The target is a DinB-like domain-containing protein from a Candidatus Bathyarchaeota archaeon.

Target sequence: MDSDIAVLKRLTEHAFSRLERTCDGITETEANWKPIEEANNVLWILNHLGRITNYSLPRIIKGNPKYIPEGWPEEYEKQGYSLKKALADIQTGKETVLEGLGNLESASLAEIIPLWGGPKRRDFGLFSYILEIAIHRGQIAALRGNIKRRRERDTSFLT

Starting minibinder: DLFDEFLEELRSEGGLDDEAFLRLRLLVKFAAANGASSEQVMRMAKRFAKHLKQDDDDDDDDDDD

In silico complex, binder last:
């Protein structure tokens, strides 16, 4: 029977693995595509995940709702980072999150910590934001699926 | 399957909107697929459901956009 921390680490690894496969081979042109002008595109979602993995999850792990990585901006998503940068930042966040989870003691999962929405159990915060990775992966997959279907009718679409 | 009945029991208790229930279901499916015992999955799901009924004001993509 694996510990709750070990299970949490495997859930996190699985979520990142699926995200990485969903993003495999994506181009700048594909990432910038919007199905309609008002829609968020893959690039927006990846900037959002850069924040989740480098700000939100580390804040929950540390129990510090104001934590910002050294030298990083207060408003990460407002920077509008490129595909290459956003993907690199997500990998940095993955490393930080997995290392931080590995250093947690099982008893700390039940700890009530200060979070930006008020005090919550650490494990609730962790599950919520690991699930955000999975949910946003699904949104990316849907967008790429639409691109794939358009290419069945127009093989040059977004090439 | 066994967890579908468990999830419907939790939903029938009230206090979970559709989005909260989908998040709960996703947690259950992920945990089971990644080696949590049935007891661990049910314990985690009950605890998570309790929190979902109380509060949903975390800093996620929909609250700040």
């Amino acid at each position: 029977m694996d510990s709750d921390i070990a299970v949490l680490k495997r859930l996190t690894e699985h979520a990142f693995s699926r995200l990485e496969r969903t993003c495999d081979g994506i181009t700048e042109t594909e990432a910038n595509w919007k199905p309609i002008e008002e829609a968020n595109n893959v690039l927006w979602i990846l900037n959002h995940l850069g924040r989740i993995t480098n700000y939100s999850l580390p804040r929950i792990i540390k129990g510090n709702p104001k934590y910002i990585p050294e030298g990083w901006p207060e408003e990460y998503e407002k920077q509008g980072y490129s595909l290459k940068k956003a993907l690199a930042d997500i990998q940095t966040g993955k490393e930080t999150v997995l290392e931080g989870l590995g250093n947690l003691e099982s008893a700390s999962l039940a700890e009530i910590i200060p979070l930006w929405g008020g005090p919550k159990r650490r494990d609730f915060g962790l599950f919520s934001y690991i699930l955000e990775i999975a949910i946003h992966r699904g949104q990316i997959a849907a967008l790429r699926g639409n691109i794939k279907r358009r290419r069945e009718r127009d093989t040059s679409f977004l090439t | 399957d066994l967890f579908d009945e468990f999830l419907e029991e939790l939903r029938s208790e009230g206090g979970l909107d559709d989005e909260a229930f989908l998040r709960l279901r996703l947690l259950v499916k992920f945990a089971a697929a990644n080696g949590a015992s049935s007891e661990q999955v049910m314990r985690m799901a009950k605890r998570f459901a309790k929190h979902l009924k109380q509060d949903d004001d975390d800093d996620d993509d929909d609250d700040d956009d």

Nothing here was measured: every structure and outcome comes from a structure prediction model.

## Trial 1: Arg23 and the acidic tail

What happens when the binder takes Arg23Asn in its second helix and Asp57His, Asp58Tyr and Asp65Leu in its tail? The starting design has no reliable pose, so the old residues have no known partners.

The variant is inferior by the score. It also lacks a reliable pose, so contacts cannot explain why. The starting design remains the parent sequence, the best so far, on which the next trial builds.

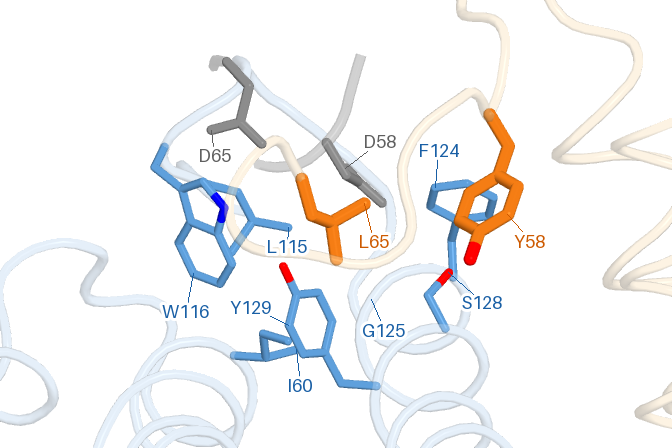
Asp65Leu and Asp58Tyr near the target's Trp116, Phe124 and Tyr129, with the old binder overlaid on the new pose, old side chains gray, new ones orange and target residues blue. The close-ups each come from a single predicted structure, whose polar contacts are dashed; the discussion ignores those that don't recur across predictions.

## Trial 2: Positions 51, 63 and 65

How does the binder fare with His51Gln in its third helix and Asp63Phe and Asp65Gln in the tail? Again, the old residues have no dependable contacts.

The modelled interaction gets much stronger, and this becomes the parent sequence. A defined pose emerges: Gln51 rests on the target's Phe124, Phe63 grazes its His48, Glu132 and His136, and Gln65 hydrogen-bonds to its Asn40. Shedding two negative charges may help, but no single substitution can be credited.

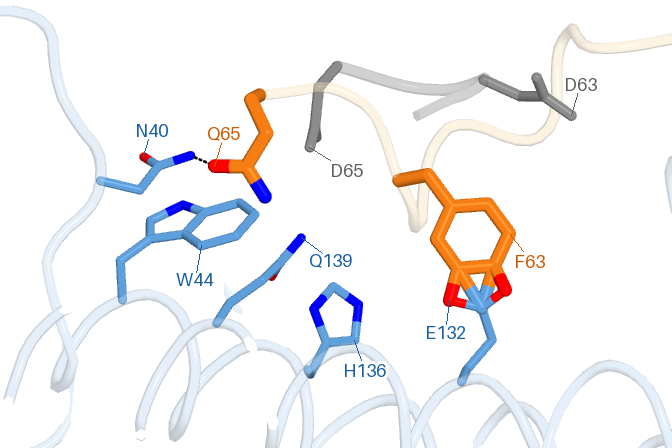
Asp63Phe and Asp65Gln near the target's Asn40, Trp44, Glu132 and His136, with the old binder overlaid.

## Trial 3: Position 60

The binder's Asp60 brushes the target's Trp116 and Tyr129. What does Asp60Thr do?

The score hardly moves, and the parent sequence stays. Thr60 finds no lasting partner, and the binder's Gln65 stops packing on the target's Asn40, suggesting that neither contact matters much.

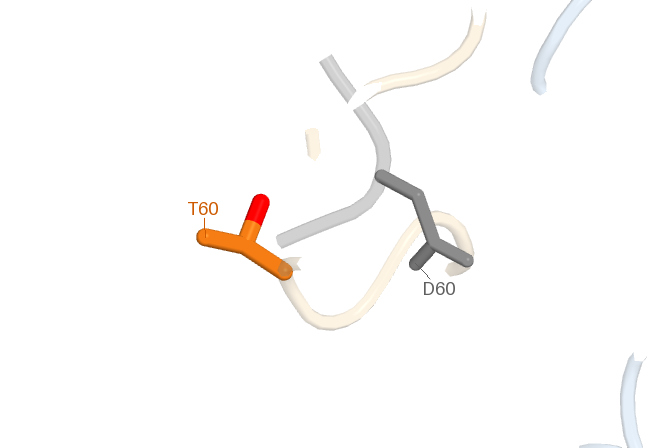
Asp60Thr with the old binder overlaid and no target residue close enough to draw.

## Trial 4: The connecting loop and Phe63

Between the binder's second and third helices, Gly35 skims the target's Asp2 and Arg10, and Ala36 packs on its Val7. Phe63 lies lightly against the target's His48, Glu132 and His136. What follows from Gly35Glu, Ala36Val and Phe63Lys?

The modelled interaction gets far weaker, so the parent sequence stands. Val36 still meets the target's Val7, but Glu35 and Lys63 make only glancing contacts, and the binder's Arg43 loses its salt bridge to the target's Asp4. Replacing a flexible glycine may strain the loop, or lysine may poorly replace a hydrophobic ring.

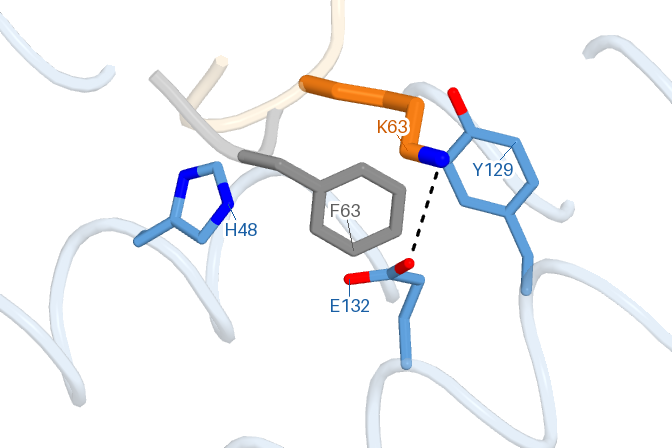
Phe63Lys near the target's His48, Tyr129 and Glu132, with the old binder overlaid.

## Trial 5: Four polar residues

The binder's Arg23 forms a salt bridge with the target's Glu132, Asn34 lies on its Arg10, Leu11 and His14, Gln40 hydrogen-bonds to its Asp2 and Asp4, and Gln51 touches its Phe124. How do Arg23Glu, Asn34Gln, Gln40Ile and Gln51Glu compare?

By the score they are far inferior, and are dropped. The pose is no longer reliable. Glu23 would face a like charge, and Ile40 cannot make side-chain hydrogen bonds, so either could contribute.

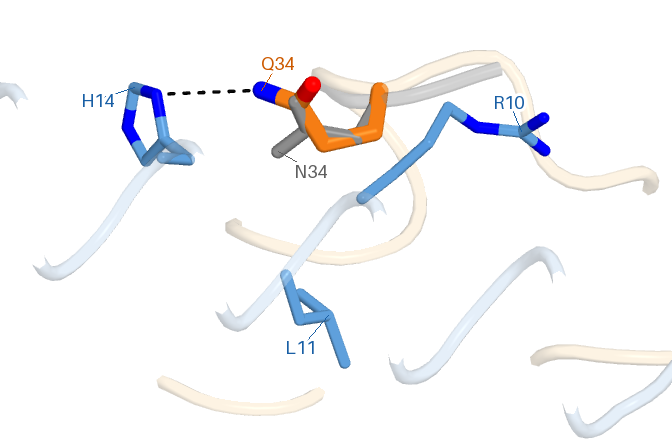
Asn34Gln beside the target's Arg10, Leu11 and His14.

## Trial 6: Along the second helix

The binder's Leu26 and Leu27 pack on the target's Leu131 and Phe127 respectively, while Asn34 and Gly35 sit by its Arg10. What comes of Leu26Asn, Leu27Phe, Asn34Gly and Gly35Phe?

The modelled interaction weakens sharply, and the parent sequence is kept. Asn26 and Phe27 retain those partners, but Gly34 loses the packing and backbone hydrogen bond of Asn34, and Phe35 makes little contact. The binder's Arg23 also leaves the target's Glu132. A polar residue against leucine and a glycine within the helix are both plausible liabilities.

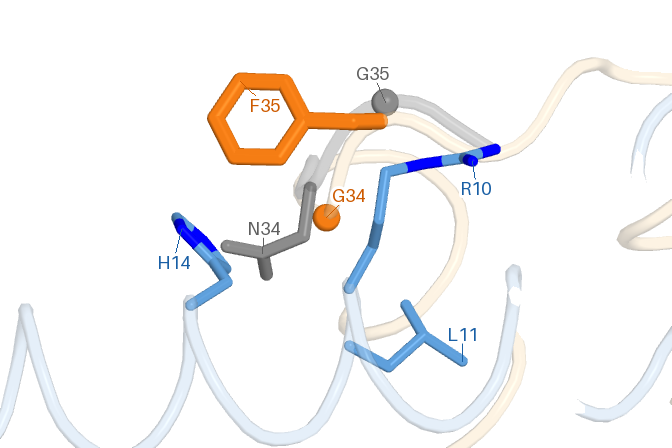
Asn34Gly and Gly35Phe near the target's Arg10, Leu11 and His14, with the old binder overlaid.

## Trial 7: Position 23

Besides pairing with the target's Glu132, the binder's Arg23 packs on its Ile135. What is the effect of Arg23Ala alone?

The result is far inferior by the score, with no reliable pose, so arginine stays. Alanine offers neither charge nor reach, and this lone substitution suggests that Arg23 anchors the binder.

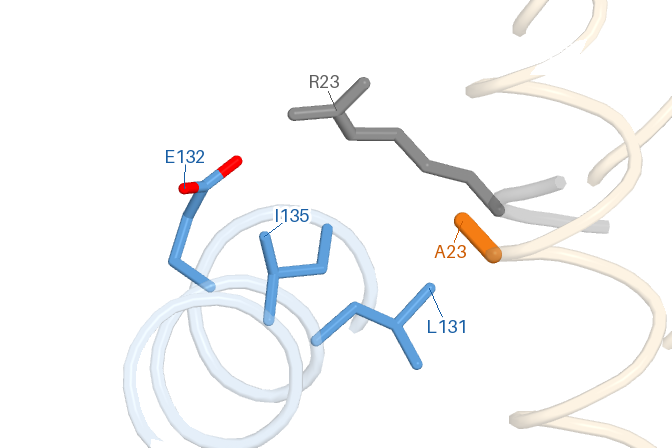
Arg23Ala laid onto the earlier pose, near the target's Leu131, Glu132 and Ile135.

## Trial 8: Positions 30 to 36

The binder's Phe30 packs on the target's His14, Ala15, Arg18 and Ala134. Ala31 grazes the target's Leu11, Asn34 covers its Arg10, Leu11 and His14, and Ala36 meets its Val7. Where do Phe30His, Ala31Leu, Asn34Tyr and Ala36Ser lead?

The modelled interaction is essentially unchanged, as is the parent sequence. His30 and Tyr34 both pack on the target's Leu11, while Leu31 and Ser36 touch only lightly. This patch seems to accept several shapes, though gains and losses could be cancelling.

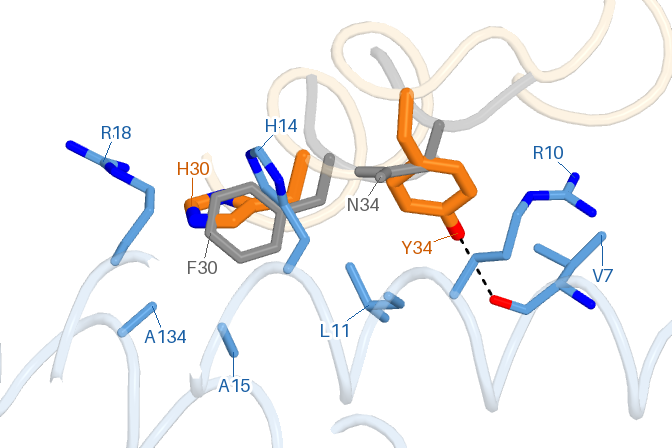
Phe30His and Asn34Tyr among the target's Arg10, Leu11, His14 and Arg18.

## Trial 9: Hydrophobic exchanges

Binder residue Leu27 packs on the target's Phe127, Ala31 grazes its Leu11, and Phe63 lightly meets its His48, Glu132 and His136. What do Leu27Phe, Ala31Leu and Phe63Leu bring?

They leave the score about level and are not kept. Phe27 adds the target's Leu131 and Leu31 packs on its Leu11, but Leu63 has no steady partner. Phe27 appears tolerable, so it probably does not explain trial 6 alone.

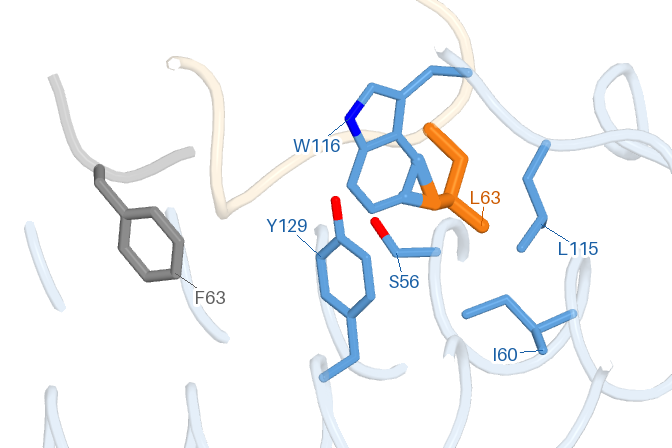
Phe63Leu near the target's Leu115, Trp116 and Tyr129, with the old binder overlaid.

## Trial 10: Position 62

The binder's Asp62 just reaches the target's His48 and Tyr129. How does Asp62Phe perform?

The modelled interaction holds steady, and the parent sequence stays. Phe62 packs on the target's Tyr129, but one more contact on a probably mobile tail may be worth little.

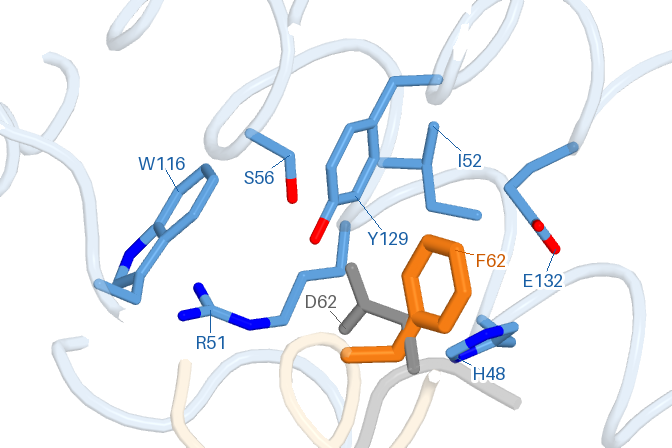
Asp62Phe near the target's His48, Arg51, Trp116 and Tyr129.

## Trial 11: Position 47

In the binder's third helix, Arg47 forms a salt bridge with the target's Asp123 and lies against its positively charged Arg121. What does Arg47Ser change?

The modelled interaction gets stronger, making this the parent sequence. Ser47 scarcely reaches either residue, and the binder's Met44 now packs on the target's Asp4. Relieving the repulsion between arginines probably outweighs losing the salt bridge.

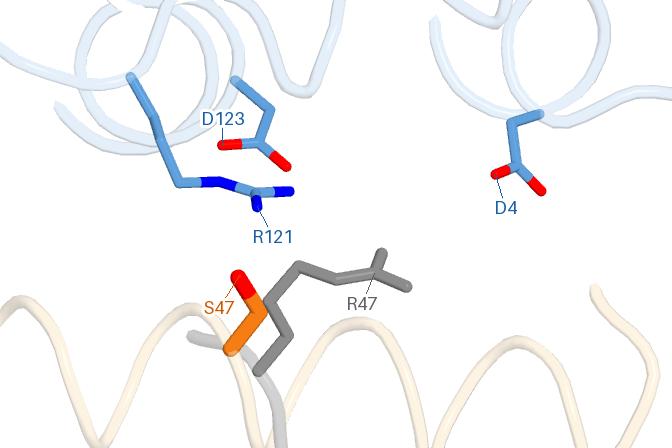
Arg47Ser near the target's Asp4, Arg121 and Asp123.

## Trial 12: Conservative exchanges

The binder's Leu26 packs on the target's Leu131 and Asp61 brushes its His48 and Tyr129, while Asp58 has no steady partner. Do Leu26Ile, Asp58Glu and Asp61Glu make a difference?

By the score, hardly any, and the parent sequence remains. Ile26 keeps the hydrophobic contact, and neither glutamate settles on the target. Similar chemistry apparently does a similar job.

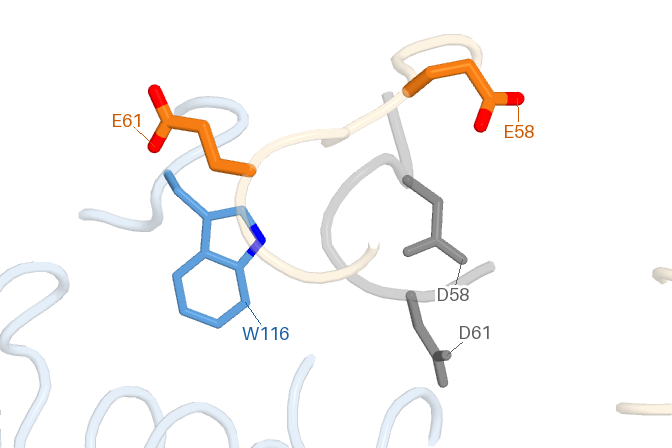
Asp61Glu and Asp58Glu with the target's Trp116 and the old binder overlaid.

## Trial 13: Positions 27, 31, 55 and 57

The binder's Leu27 packs on the target's Phe127, Ala31 skims its Val7 and Leu11, and Asp55 rests on its Phe124; Asp57 has no steady contact. What results from Leu27Lys, Ala31Leu, Asp55Asn and Asp57Leu?

The modelled interaction becomes much weaker, and the variant is discarded. Lys27 shifts to the target's Phe124 and Ser128, Leu31 to its Phe127, and Leu57 meets its Leu115 and Phe124, while Asn55 makes little contact. The binder's Arg23 loses its salt bridge. A charge on the hydrophobic face may have displaced the helix.

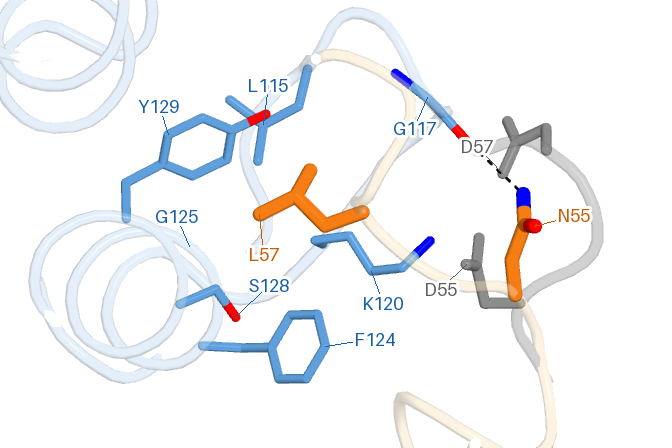
Asp57Leu and Asp55Asn near the target's Leu115, Lys120 and Phe124, with the old binder overlaid.

## Trial 14: Positions 30, 31, 34 and 60

The binder's Phe30, Ala31 and Asn34 line the target's helix from Val7 to Arg18, and Asp60 packs on its Trp116. How do Phe30Leu, Ala31Leu, Asn34Val and Asp60Thr fare?

Superior by the score, this variant becomes the parent sequence. Leu30, Leu31 and Val34 all pack on the target's Leu11. Val34 keeps the backbone hydrogen bond to the target's Arg10, and Thr60 makes one to its Tyr129. The aliphatic cluster plausibly buries Leu11 better, though the credit belongs to the whole set.

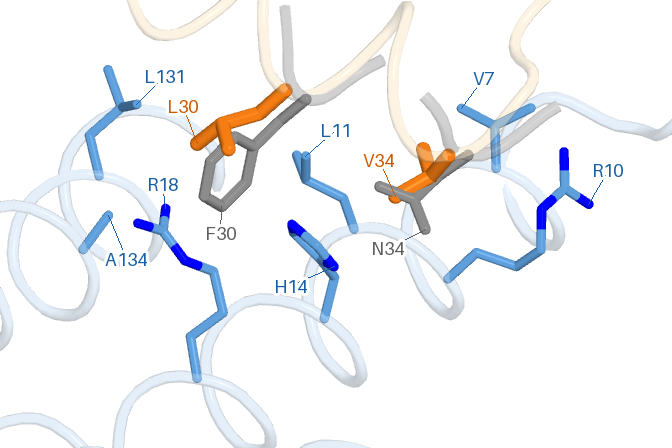
Asn34Val and Phe30Leu around the target's Arg10, Leu11 and His14.

## Trial 15: Position 3

Near the binder's N-terminus, Phe3 has no steady target contact. What about Phe3Tyr?

The score is much the same, so phenylalanine stays. Tyr3 also sits off the interface, which likely explains the indifference.

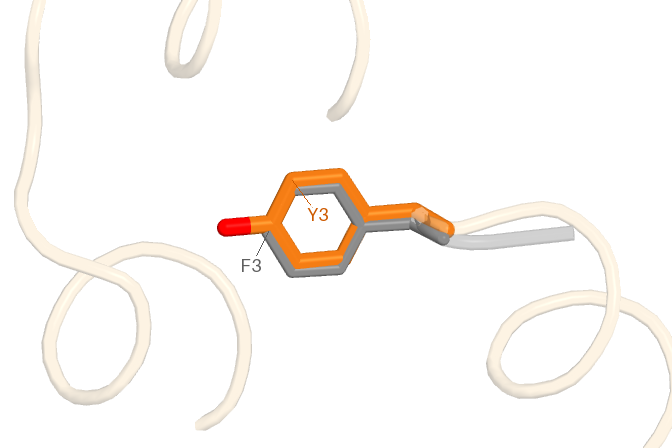
Phe3Tyr, with no target residue close enough to draw.

## Trial 16: Positions 44, 48 and 63

The binder's Met44 packs on the target's Asp4, Val7 and Phe127, Phe48 on its Phe124, Phe127 and Leu131, and Phe63 on its Trp44 and His48. What do Met44Phe, Phe48Arg and Phe63Tyr do together?

The modelled interaction is comparable, and the parent sequence stays. Phe44 loses the target's Val7, Arg48 hydrogen-bonds to its Ser128 and Phe124 backbone, and Tyr63 to its Glu77. New hydrogen bonds may offset lost hydrophobic packing.

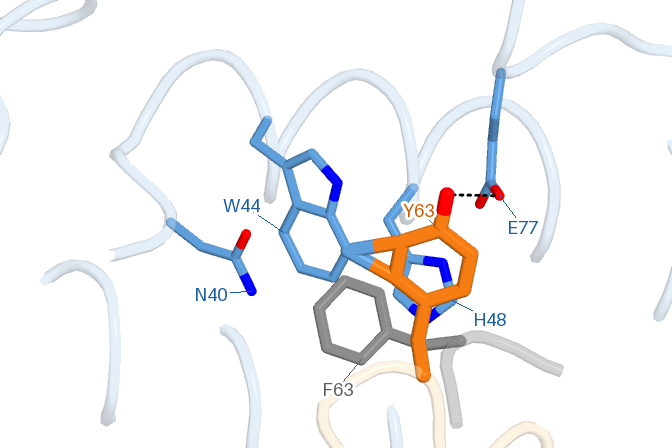
Phe63Tyr near the target's Trp44, His48 and Glu77.

## Trial 17: Position 51

The binder's Gln51 packs on the target's Arg121 and Phe124. How does Gln51Ser compare?

It is about equal by the score and is not adopted. Ser51 still touches the target's Phe124, so glutamine's extra reach seems dispensable.

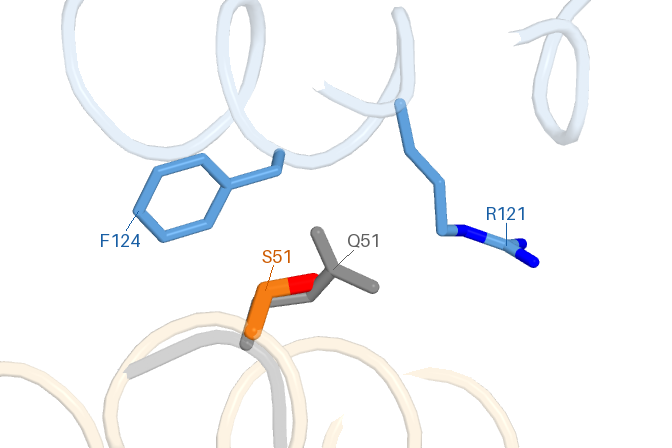
Gln51Ser beside the target's Arg121 and Phe124.

## What the predictions favor

The best design comes from trial 14 and also carries the substitutions of trials 2 and 11. It has a confidently predicted interface and is far superior to the start by the score.

Final sequence: DLFDEFLEELRSEGGLDDEAFLRLRLLVKLLAAVGASSEQVMRMAKSFAKQLKQDDDDDTDDFDQ

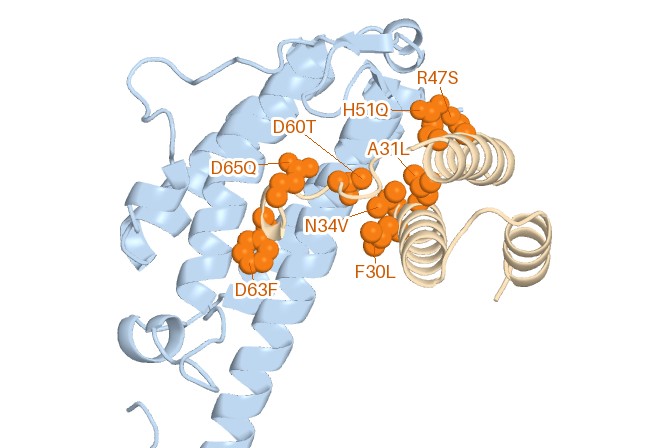
The final complex, with the target pale blue, the binder pale orange and side chains that differ from the start as orange spheres.

The predictions favor arginine at binder position 23, facing the target's Glu132, and hydrophobic residues at 26 and 27 against its Leu131 and Phe127. Aliphatic residues at 30, 31 and 34 suit the target's Leu11. On the third helix, Gln40 and Arg43 pair with the target's Asp4, while bulky residues at 44 and 48 and Leu52 cover its Phe124 and Phe127. Position 47 does better with serine than with arginine beside the target's Arg121.

The binder's tail is more forgiving, although it ends up with Asp55 and Asp62 salt-bridged to the target's Lys120 and Arg51, and Phe63 on its Trp44 and His48. The clearest thing to avoid is losing Arg23. Asparagine at 26, lysine at 27 or 63, glycine at 34 and replacing Gly35 are also suspect, though each was tested only alongside other substitutions.